The target, a glutaredoxin family protein from Undibacterium: MNQFTLYSRSYCHLCDDMLQQLLPYQAQYAFEIKVIDLDTEASPELLAIYDELVPVLLGQKEGAEPQQICHYFLDAVKLKAFFDE

The starting binder, a nanobody of 126 residues: QVQLVESGGGLVQPGGSLRLSCVASGFSSLSFRVHGMGWFRQAPGKEREGLSRIGGYPGTRTSYSDSVKGRFTISRDNAKNTVYLQMNSLKPEDTAVYYCARGKYISRYSTDYAYWGQGTQVTVSS

This is the structural model for those sequences.
């Protein structure tokens, strides 16, 4: 099953917007979403990488490495390309 | 950042009722509403047992284990970041520590739970 990781922050309208736009795709595609809040759940390593980029959406095919799909705004073209792989 | 705090446990006679509450804090503006929630229990010397699950938005889909179906009802109040377990027709076998948990993933298929409360004791004295 495909997995998405959404790196987020506690007070982030763009993060909420990305999640709200991603959720309806669960009607058509089988996937899970893990939300990681950088303010409370991130290691120093994750903060160093993603702090200025949130929201960041990573996609992972079963048995594959995660890949960044988009950040700041949901990119529907890249998202659909990820599903079609 | 997520904290879950159960309350409403206590001592009750067989046949009695209790309502457990689980208050969630430390969520993003959508997080509580979109995640599934579950109730579990663990009696001394036993493995933790899943009792009930309630789905996140959009929905109110619920499921129950055979041991509690018909006696327990799960519900949620997203405005209060709270999940409830109404427990009726309590039996001595229901004596345990009761835990709530939040789903690890936003998923239609999720059986994985992260973030666990500290638990609340329910004792049904015969």
């Amino acid at each position: 099953m495909n997995q998405f990781t959404l790196y987020s922050r506690s007070y982030c309208h763009l993060c909420d917007d990305m999640l709200q736009q991603l959720l309806p795709y669960q009607a058509q595609y089988a996937f899970e979403i893990k939300v990681i809040d950088l303010d409370t759940e991130a290691s120093p390593e994750l903060l160093a990488i993603y702090d200025e980029l949130v929201p960041v959406l990573l996609g992972q095919k079963e048995g594959a490495e995660p890949q960044q799909i988009c950040h700041y705004f949901l990119d529907a073209v890249k998202l659909k390309a990820f599903f079609d792989e | 950042q997520v904290q879950l705090v159960e309350s409403g446990g206590g001592l009750v006679q067989p046949g009695g009722s209790l309502r457990l509450s689980c208050v969630a804090s430390g969520f993003s503006s959508l997080s509580f509403r979109v995640h599934g929630m579950g109730w579990f229990r663990q009696a001394p010397g036993k493995e933790r047992e899943g009792l009930s699950r309630i789905g996140g938005y959009p929905g109110t889909r619920t499921s129950y284990s055979d041991s509690v179906k018909g006696r327990f009802t799960i519900s949620r109040d997203n405005a209060k970041n709270t999940v409830y377990l109404q427990m009726n027709s309590l039996k001595p076998e229901d004596t345990a520590v009761y835990y709530c948990a939040r789903g690890k993933y936003i998923s239609r298929y999720s059986t994985d739970y992260a973030y666990w409360g500290q638990g609340t004791q329910v004792t049904v004295s015969s």

The site spanned a helix of the target (D16, L19, Q20, L23, Q26), a neighbouring strand (E32, I33, K34) and nearby loops. The binder's CDR1 lay against the helix through L30 and V34, while CDR3 ran along the strand through Y105, I106 and S107. Around the edges, binder Q1, Y109 and Y115 reached target T40, M1 and E41, respectively.

Residues are numbered sequentially along each chain, not by an antibody scheme. All structures and binding changes described here were computed, not measured. Each mutant was made from, and compared with, the best design up to that point, called the working design.

## Y115K

Y115K was expected to weaken the complex with the target. In CDR3, Y115 had formed a hydrogen bond with target E41. Lysine could in principle pair with that acid, but the mutant could not be placed reliably on the target, suggesting that a positive charge was no substitute for the tyrosine's ring and hydroxyl.

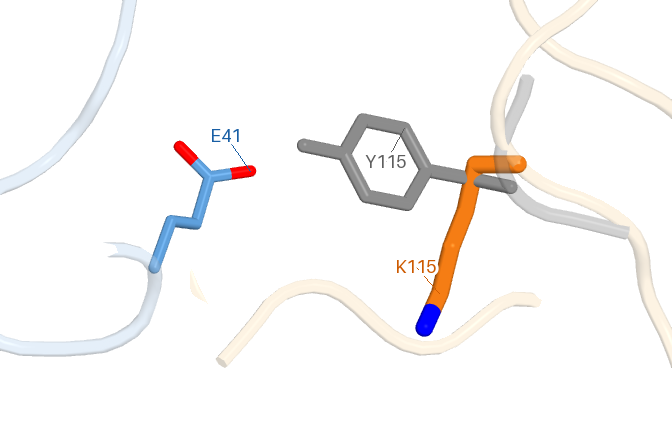
Y115K near target E41, overlaid on the earlier pose, with the old side chain in gray, the new one in orange and the target in blue. Throughout, dashed lines are the polar contacts of just the one model drawn; a bond that most other predictions lack is treated as absent in the text.

## M37T

Predicted affinity for the M37T mutant fell sharply. M37, in CDR1, had no lasting contact with the target, and the mutant had no well-defined binding mode. Contacts did not explain the loss; the short, branched threonine may have supported the nanobody's own fold less well.

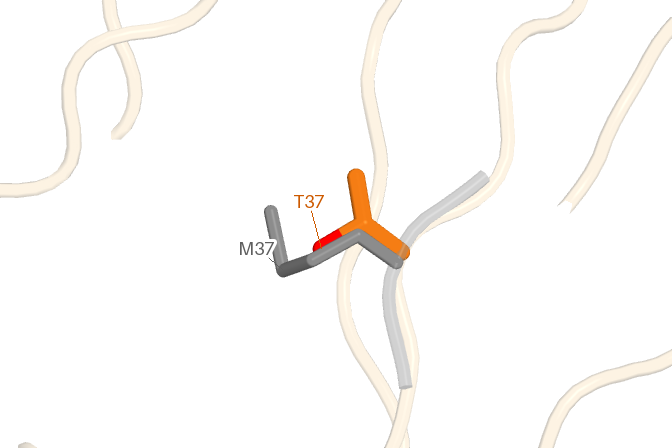
M37T overlaid on the earlier pose, with no target residue close enough to draw.

## R108I

The R108I mutant was predicted to bind less tightly than the working design. R108, in CDR3, had only grazed Q26 and A27 of the target helix, yet with isoleucine the binder's placement became uncertain. A long, polar side chain may have suited this edge better than a branched hydrocarbon.

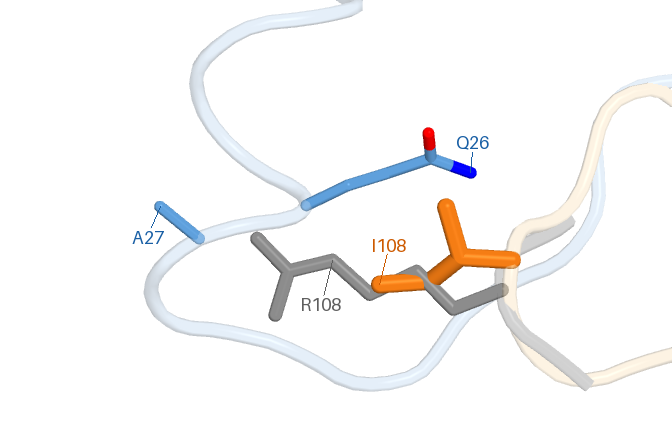
R108I beside target Q26 and A27.

## S28Y and R108N

The binder was modified through S28Y and R108N, and its predicted affinity fell. S28, in CDR1, had brushed target S10 and D16, much as binder R108 brushed the helix. No dependable complex emerged, and the effect of the bulky tyrosine could not be separated from that of the shorter, uncharged asparagine.

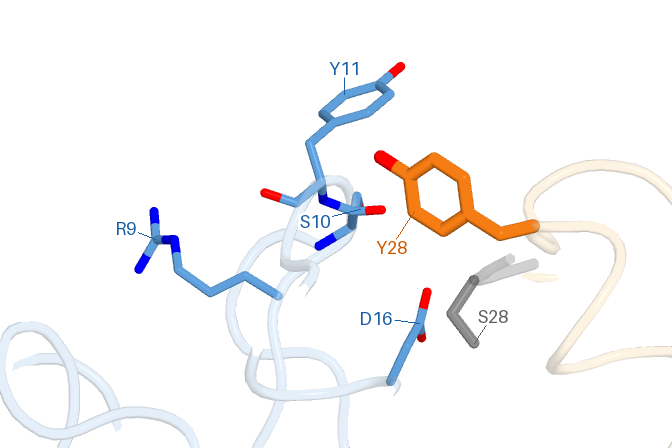
S28Y overlaid on the earlier pose, near target R9, S10, Y11 and D16.

## R108L and T111S

Introduced together into CDR3, R108L and T111S compromised the predicted affinity. T111 had made no steady contact with the target, and the mutant's position was unresolved. The result again fitted a preference for arginine at binder position 108, although T111S may have contributed.

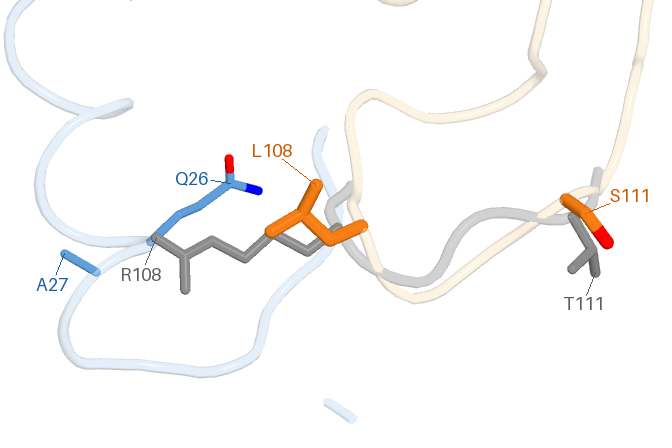
R108L and T111S, with target Q26 and A27.

## S29Y

S29Y was expected to loosen the complex. This CDR1 serine had not engaged the target consistently, and the mutant gave no trustworthy pose from which to read new contacts. A large ring may have disturbed the loop next to binder L30. The starting sequence remained the working design.

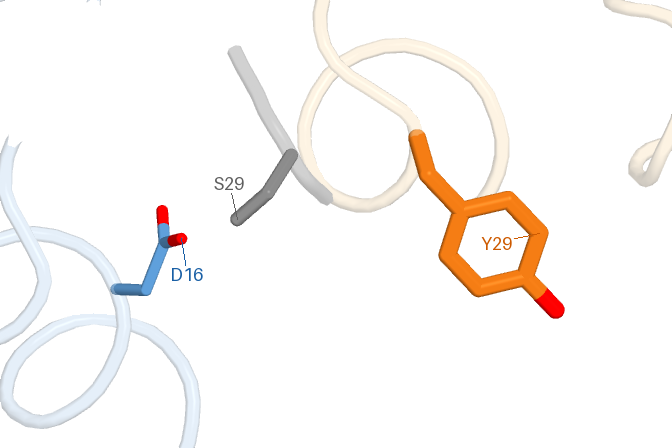
S29Y overlaid on the earlier pose, near target D16.

## G103E

Predicted affinity for the G103E mutant went up, and it became the working design. Neither glycine nor glutamate at this CDR3 position made steady contact with the target. Further along the loop, however, R108 settled against target Q26, while binder S107 eased away from target E32. The benefit was probably indirect, since replacing a flexible glycine can restrict the shapes a loop adopts.

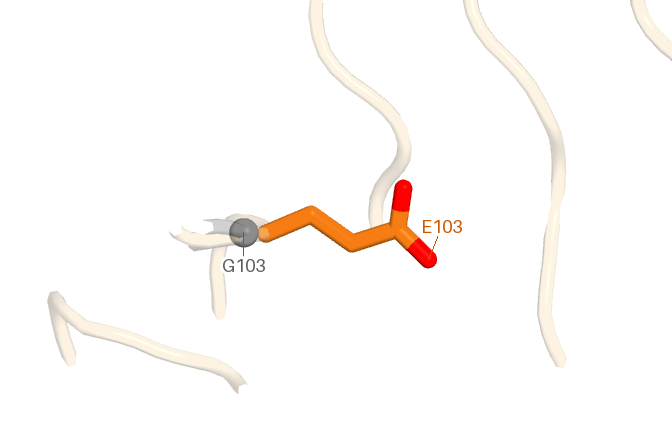
G103E, with no target residue near enough to show.

## S107N

The S107N mutant was expected to bind less tightly than the working design. S107 had lightly touched target Q26 and E32, whereas asparagine rested against E32 and hydrogen-bonded to it. Elsewhere, the backbone of binder G26 bonded to target T40, binder L30 reached target C15, and binder R33 formed a salt bridge with target D16. These gains did not explain the decline, though they suggested that the larger side chain had shifted the binder.

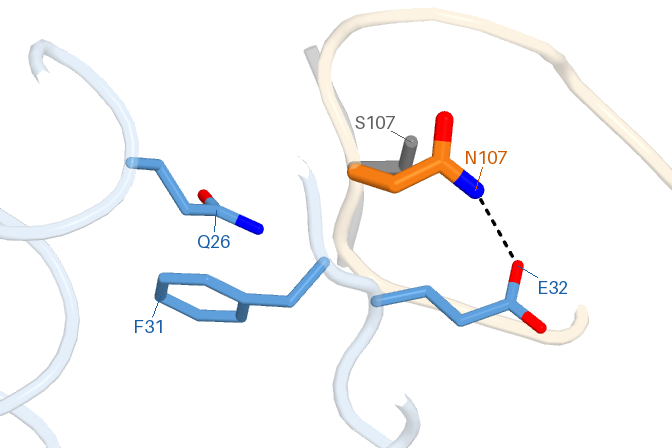
S107N among target Q26, F31 and E32.

## L30T

With L30T as the change to the binder, modelled affinity fell. In CDR1, leucine had lain across D16, L19 and Q20 of the target helix. Threonine kept only D16, adding a hydrogen bond to it, and binder Y105 lost its contact with target I33. The new polar bond apparently did not repay the loss of leucine's broader nonpolar coverage.

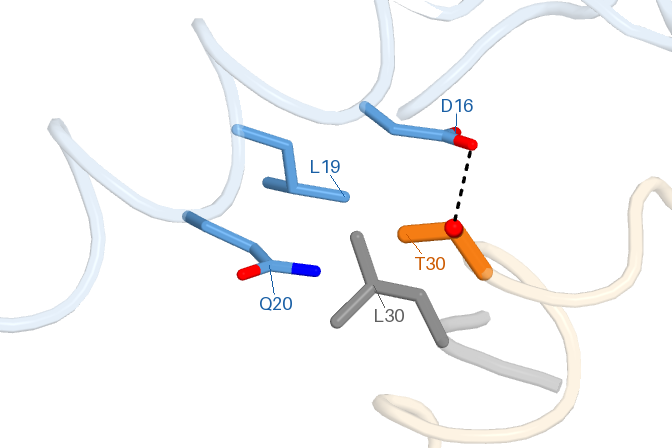
L30T against target D16, L19 and Q20.

## S107Y

Placed in CDR3, S107Y lowered the computed affinity. Tyrosine pressed against target M1 and E32, where serine had made only glancing contacts. Meanwhile, binder Y105 came off target I33 and binder R108 came off target Q26. Together with S107N, this suggested that a small residue here let the rest of the interface sit more favorably.

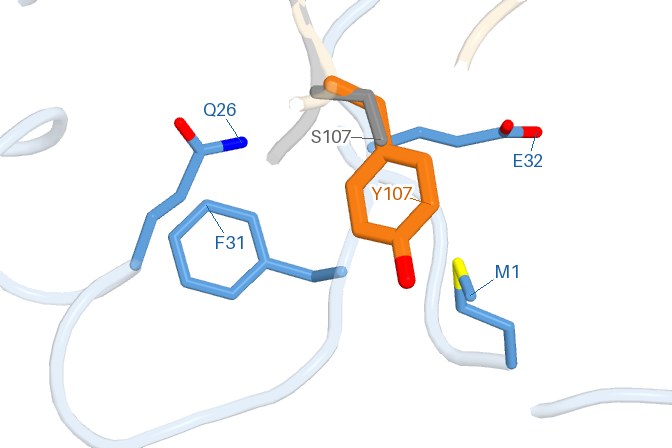
S107Y with target M1, Q26, F31 and E32.

## R108E and Y115P

R108E with Y115P was expected to weaken the complex greatly. The pair replaced the arginine lying against target Q26 and the tyrosine bonded to target E41, and no reliable binding mode remained. Reversing a charge and restricting the backbone with proline could each have unsettled CDR3, so neither could be singled out.

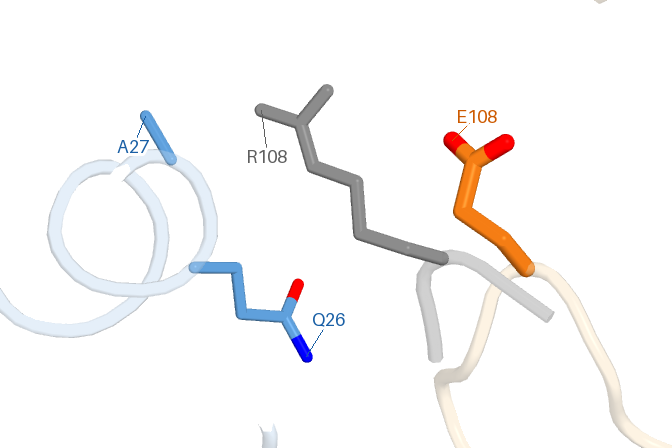
R108E beside target Q26 and A27.

## I106V and Y109L

Predicted affinity for the mutant carrying I106V and Y109L dropped steeply. Binder I106 had nestled against target L19 and I33, while its backbone hydrogen-bonded to target Q26 and to the backbone of I33. Binder Y109 had rested on target M1. The mutant could not be positioned with confidence. Both replacements were smaller and may have left nonpolar surface uncovered, but their separate costs were unknown.

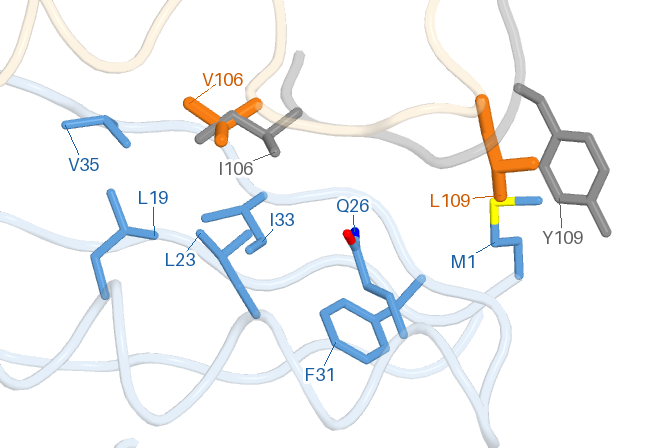
I106V and Y109L, with target residues including M1, L19, Q26 and I33.

## Y105E

The Y105E mutant was predicted to bind far less tightly than the working design. Binder Y105 had stretched over E32, I33 and K34 of the target strand, and the mutant found no convincing pose. Glutamate lacked the ring's flat surface and may also have been repelled by target E32.

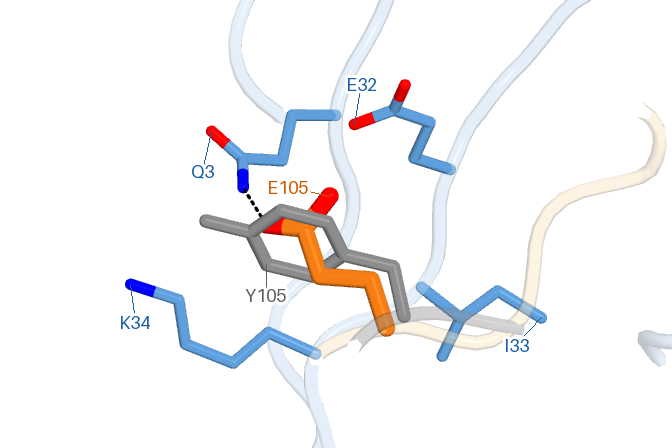
Y105E beside target Q3, E32, I33 and K34.

## S31Y

The binder was modified through S31Y, and its predicted affinity rose. The CDR1 serine had made no stable contact, but tyrosine reached target L19 and V35 and hydrogen-bonded to target S8. Its ring seemed well suited to this nonpolar patch between helix and strand, with a polar partner within reach.

Binder Y57, in CDR2, also came against target L23, and binder Y115 settled onto target E41. Binder K104 drew close to target K34, a potentially repulsive pairing. S31Y joined G103E in the working design.

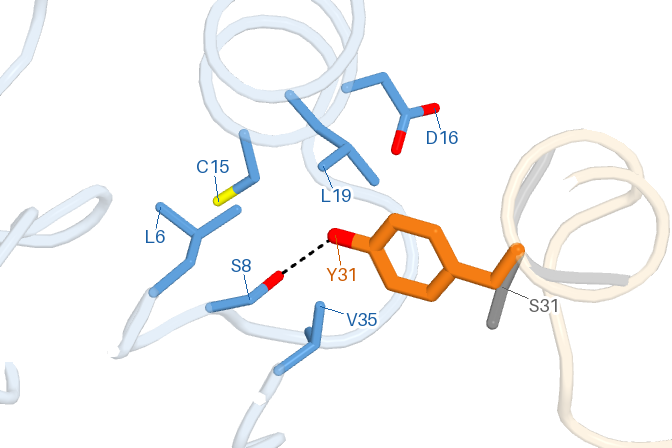
S31Y among target L6, S8, C15, D16, L19 and V35.

## I106W

Introduced into CDR3, I106W severely compromised the predicted affinity. Isoleucine had fitted against target L19, L23 and I33 while keeping its backbone bonds, and with tryptophan the complex became ill defined. The large ring probably could not fit without disrupting that backbone pairing. Alongside the mutant containing I106V, this hinted at a narrow size preference.

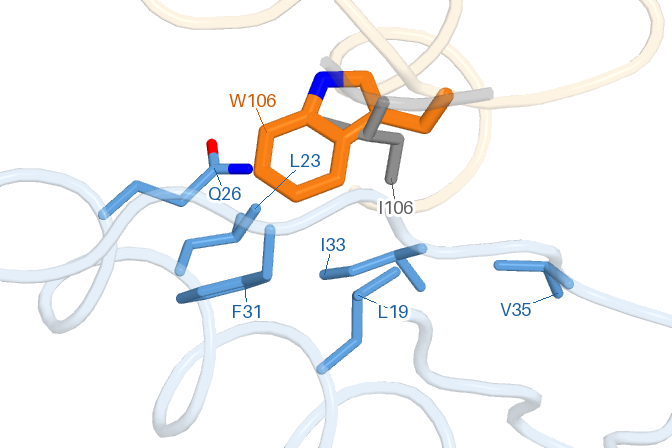
I106W among target L19, L23, Q26, F31, I33 and V35.

## S28K and G55V

S28K with G55V was expected to strengthen the complex, and both were carried forward. Binder S28 had only skimmed target D16. Lysine formed a salt bridge with that acid, lay against target S10, and hydrogen-bonded to the backbone of target R9 and S10. Binder Y31 also gained a hydrogen bond to target D37.

A flexible, positive side chain plausibly suited this cluster of oxygen atoms better than the tyrosine tried earlier. Position 55, in CDR2, had no steady target contact before or after, but valine could have acted indirectly, so the gain belonged to the pair.

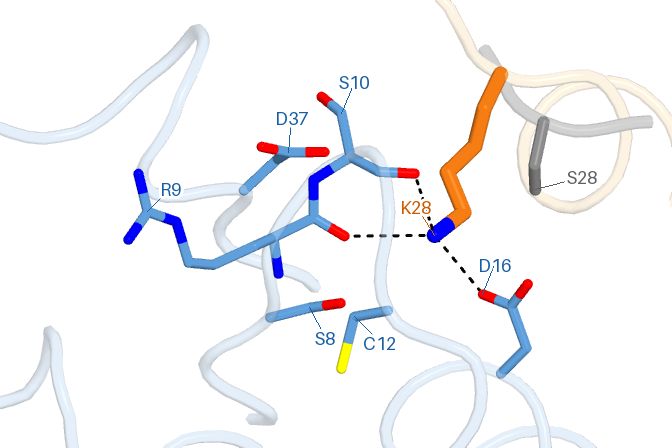
S28K with target S8, R9, S10, C12, D16 and D37.

## Y105Q and T111D

Predicted affinity for the mutant with Y105Q and T111D went down sharply, and the working design was retained. Glutamine kept the tyrosine's contact with target E32 but lost I33 and K34, while aspartate gave up the threonine's faint touch on E32. Hydrogen bonds from binder K28 to target R9 and from binder Y31 to target S8 disappeared, although binder K104 also moved away from target K34.

The neutral glutamine suggested that losing the ring mattered even without the charge of Y105E. However, T111D added an acid near target E32 and may have shared the blame.

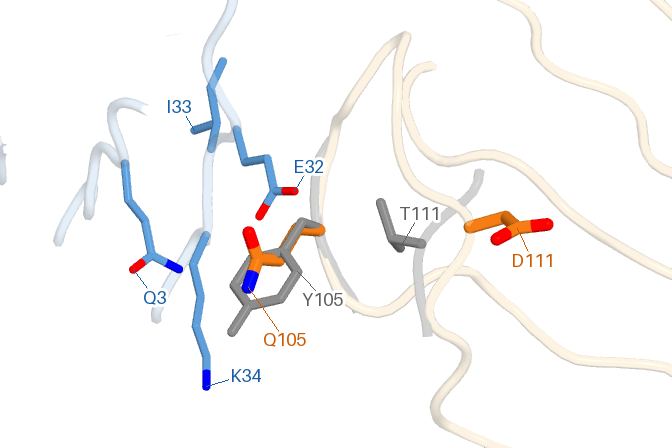
Y105Q and T111D, with target Q3, E32, I33 and K34.

## The resulting design

The best design overall carried S28K, S31Y, G55V and G103E: QVQLVESGGGLVQPGGSLRLSCVASGFKSLYFRVHGMGWFRQAPGKEREGLSRIVGYPGTRTSYSDSVKGRFTISRDNAKNTVYLQMNSLKPEDTAVYYCAREKYISRYSTDYAYWGQGTQVTVSS

It was predicted to bind far better than the starting nanobody, with a confidently modelled interface. In that complex, binder R108 also hydrogen-bonded to the backbone of target Q26 and A27.

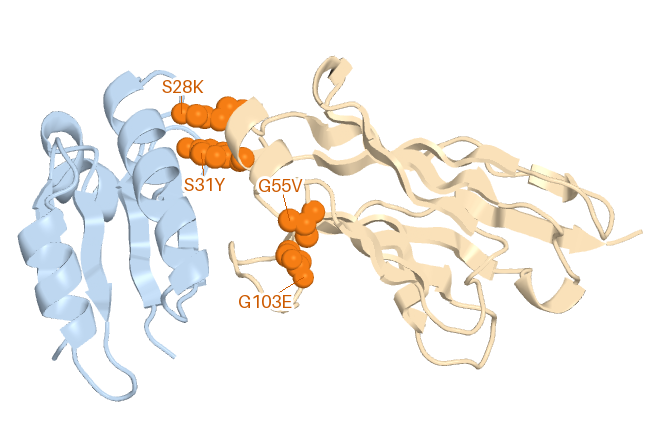
The whole final complex, with the target in pale blue, the binder in pale orange, and the S28K, S31Y, G55V and G103E side chains as orange spheres.

## What the target wanted

The predictions favored a nonpolar core spanning the target's helix and strand. On the binder, this meant leucine at 30 over the helix, tyrosine at 31 against target L19 and V35, an aromatic ring at 105 along the strand, and isoleucine at 106 with its backbone paired to target I33. Around that core, they favored polar side chains with reach: lysine at 28 by target D16, arginine at 108 by target Q26, and tyrosine at 115 by target E41. Away from direct contact, they preferred binder M37 and E103. Binder K28 and V55 were supported only as a pair.

The predictions disfavored trading binder L30 or Y105 for smaller polar residues, putting bulky rings at 29 or 106, enlarging S107, and replacing R108 or Y115. An added hydrogen bond was not enough in itself: the favored designs gained polar contacts while keeping the nonpolar core in place.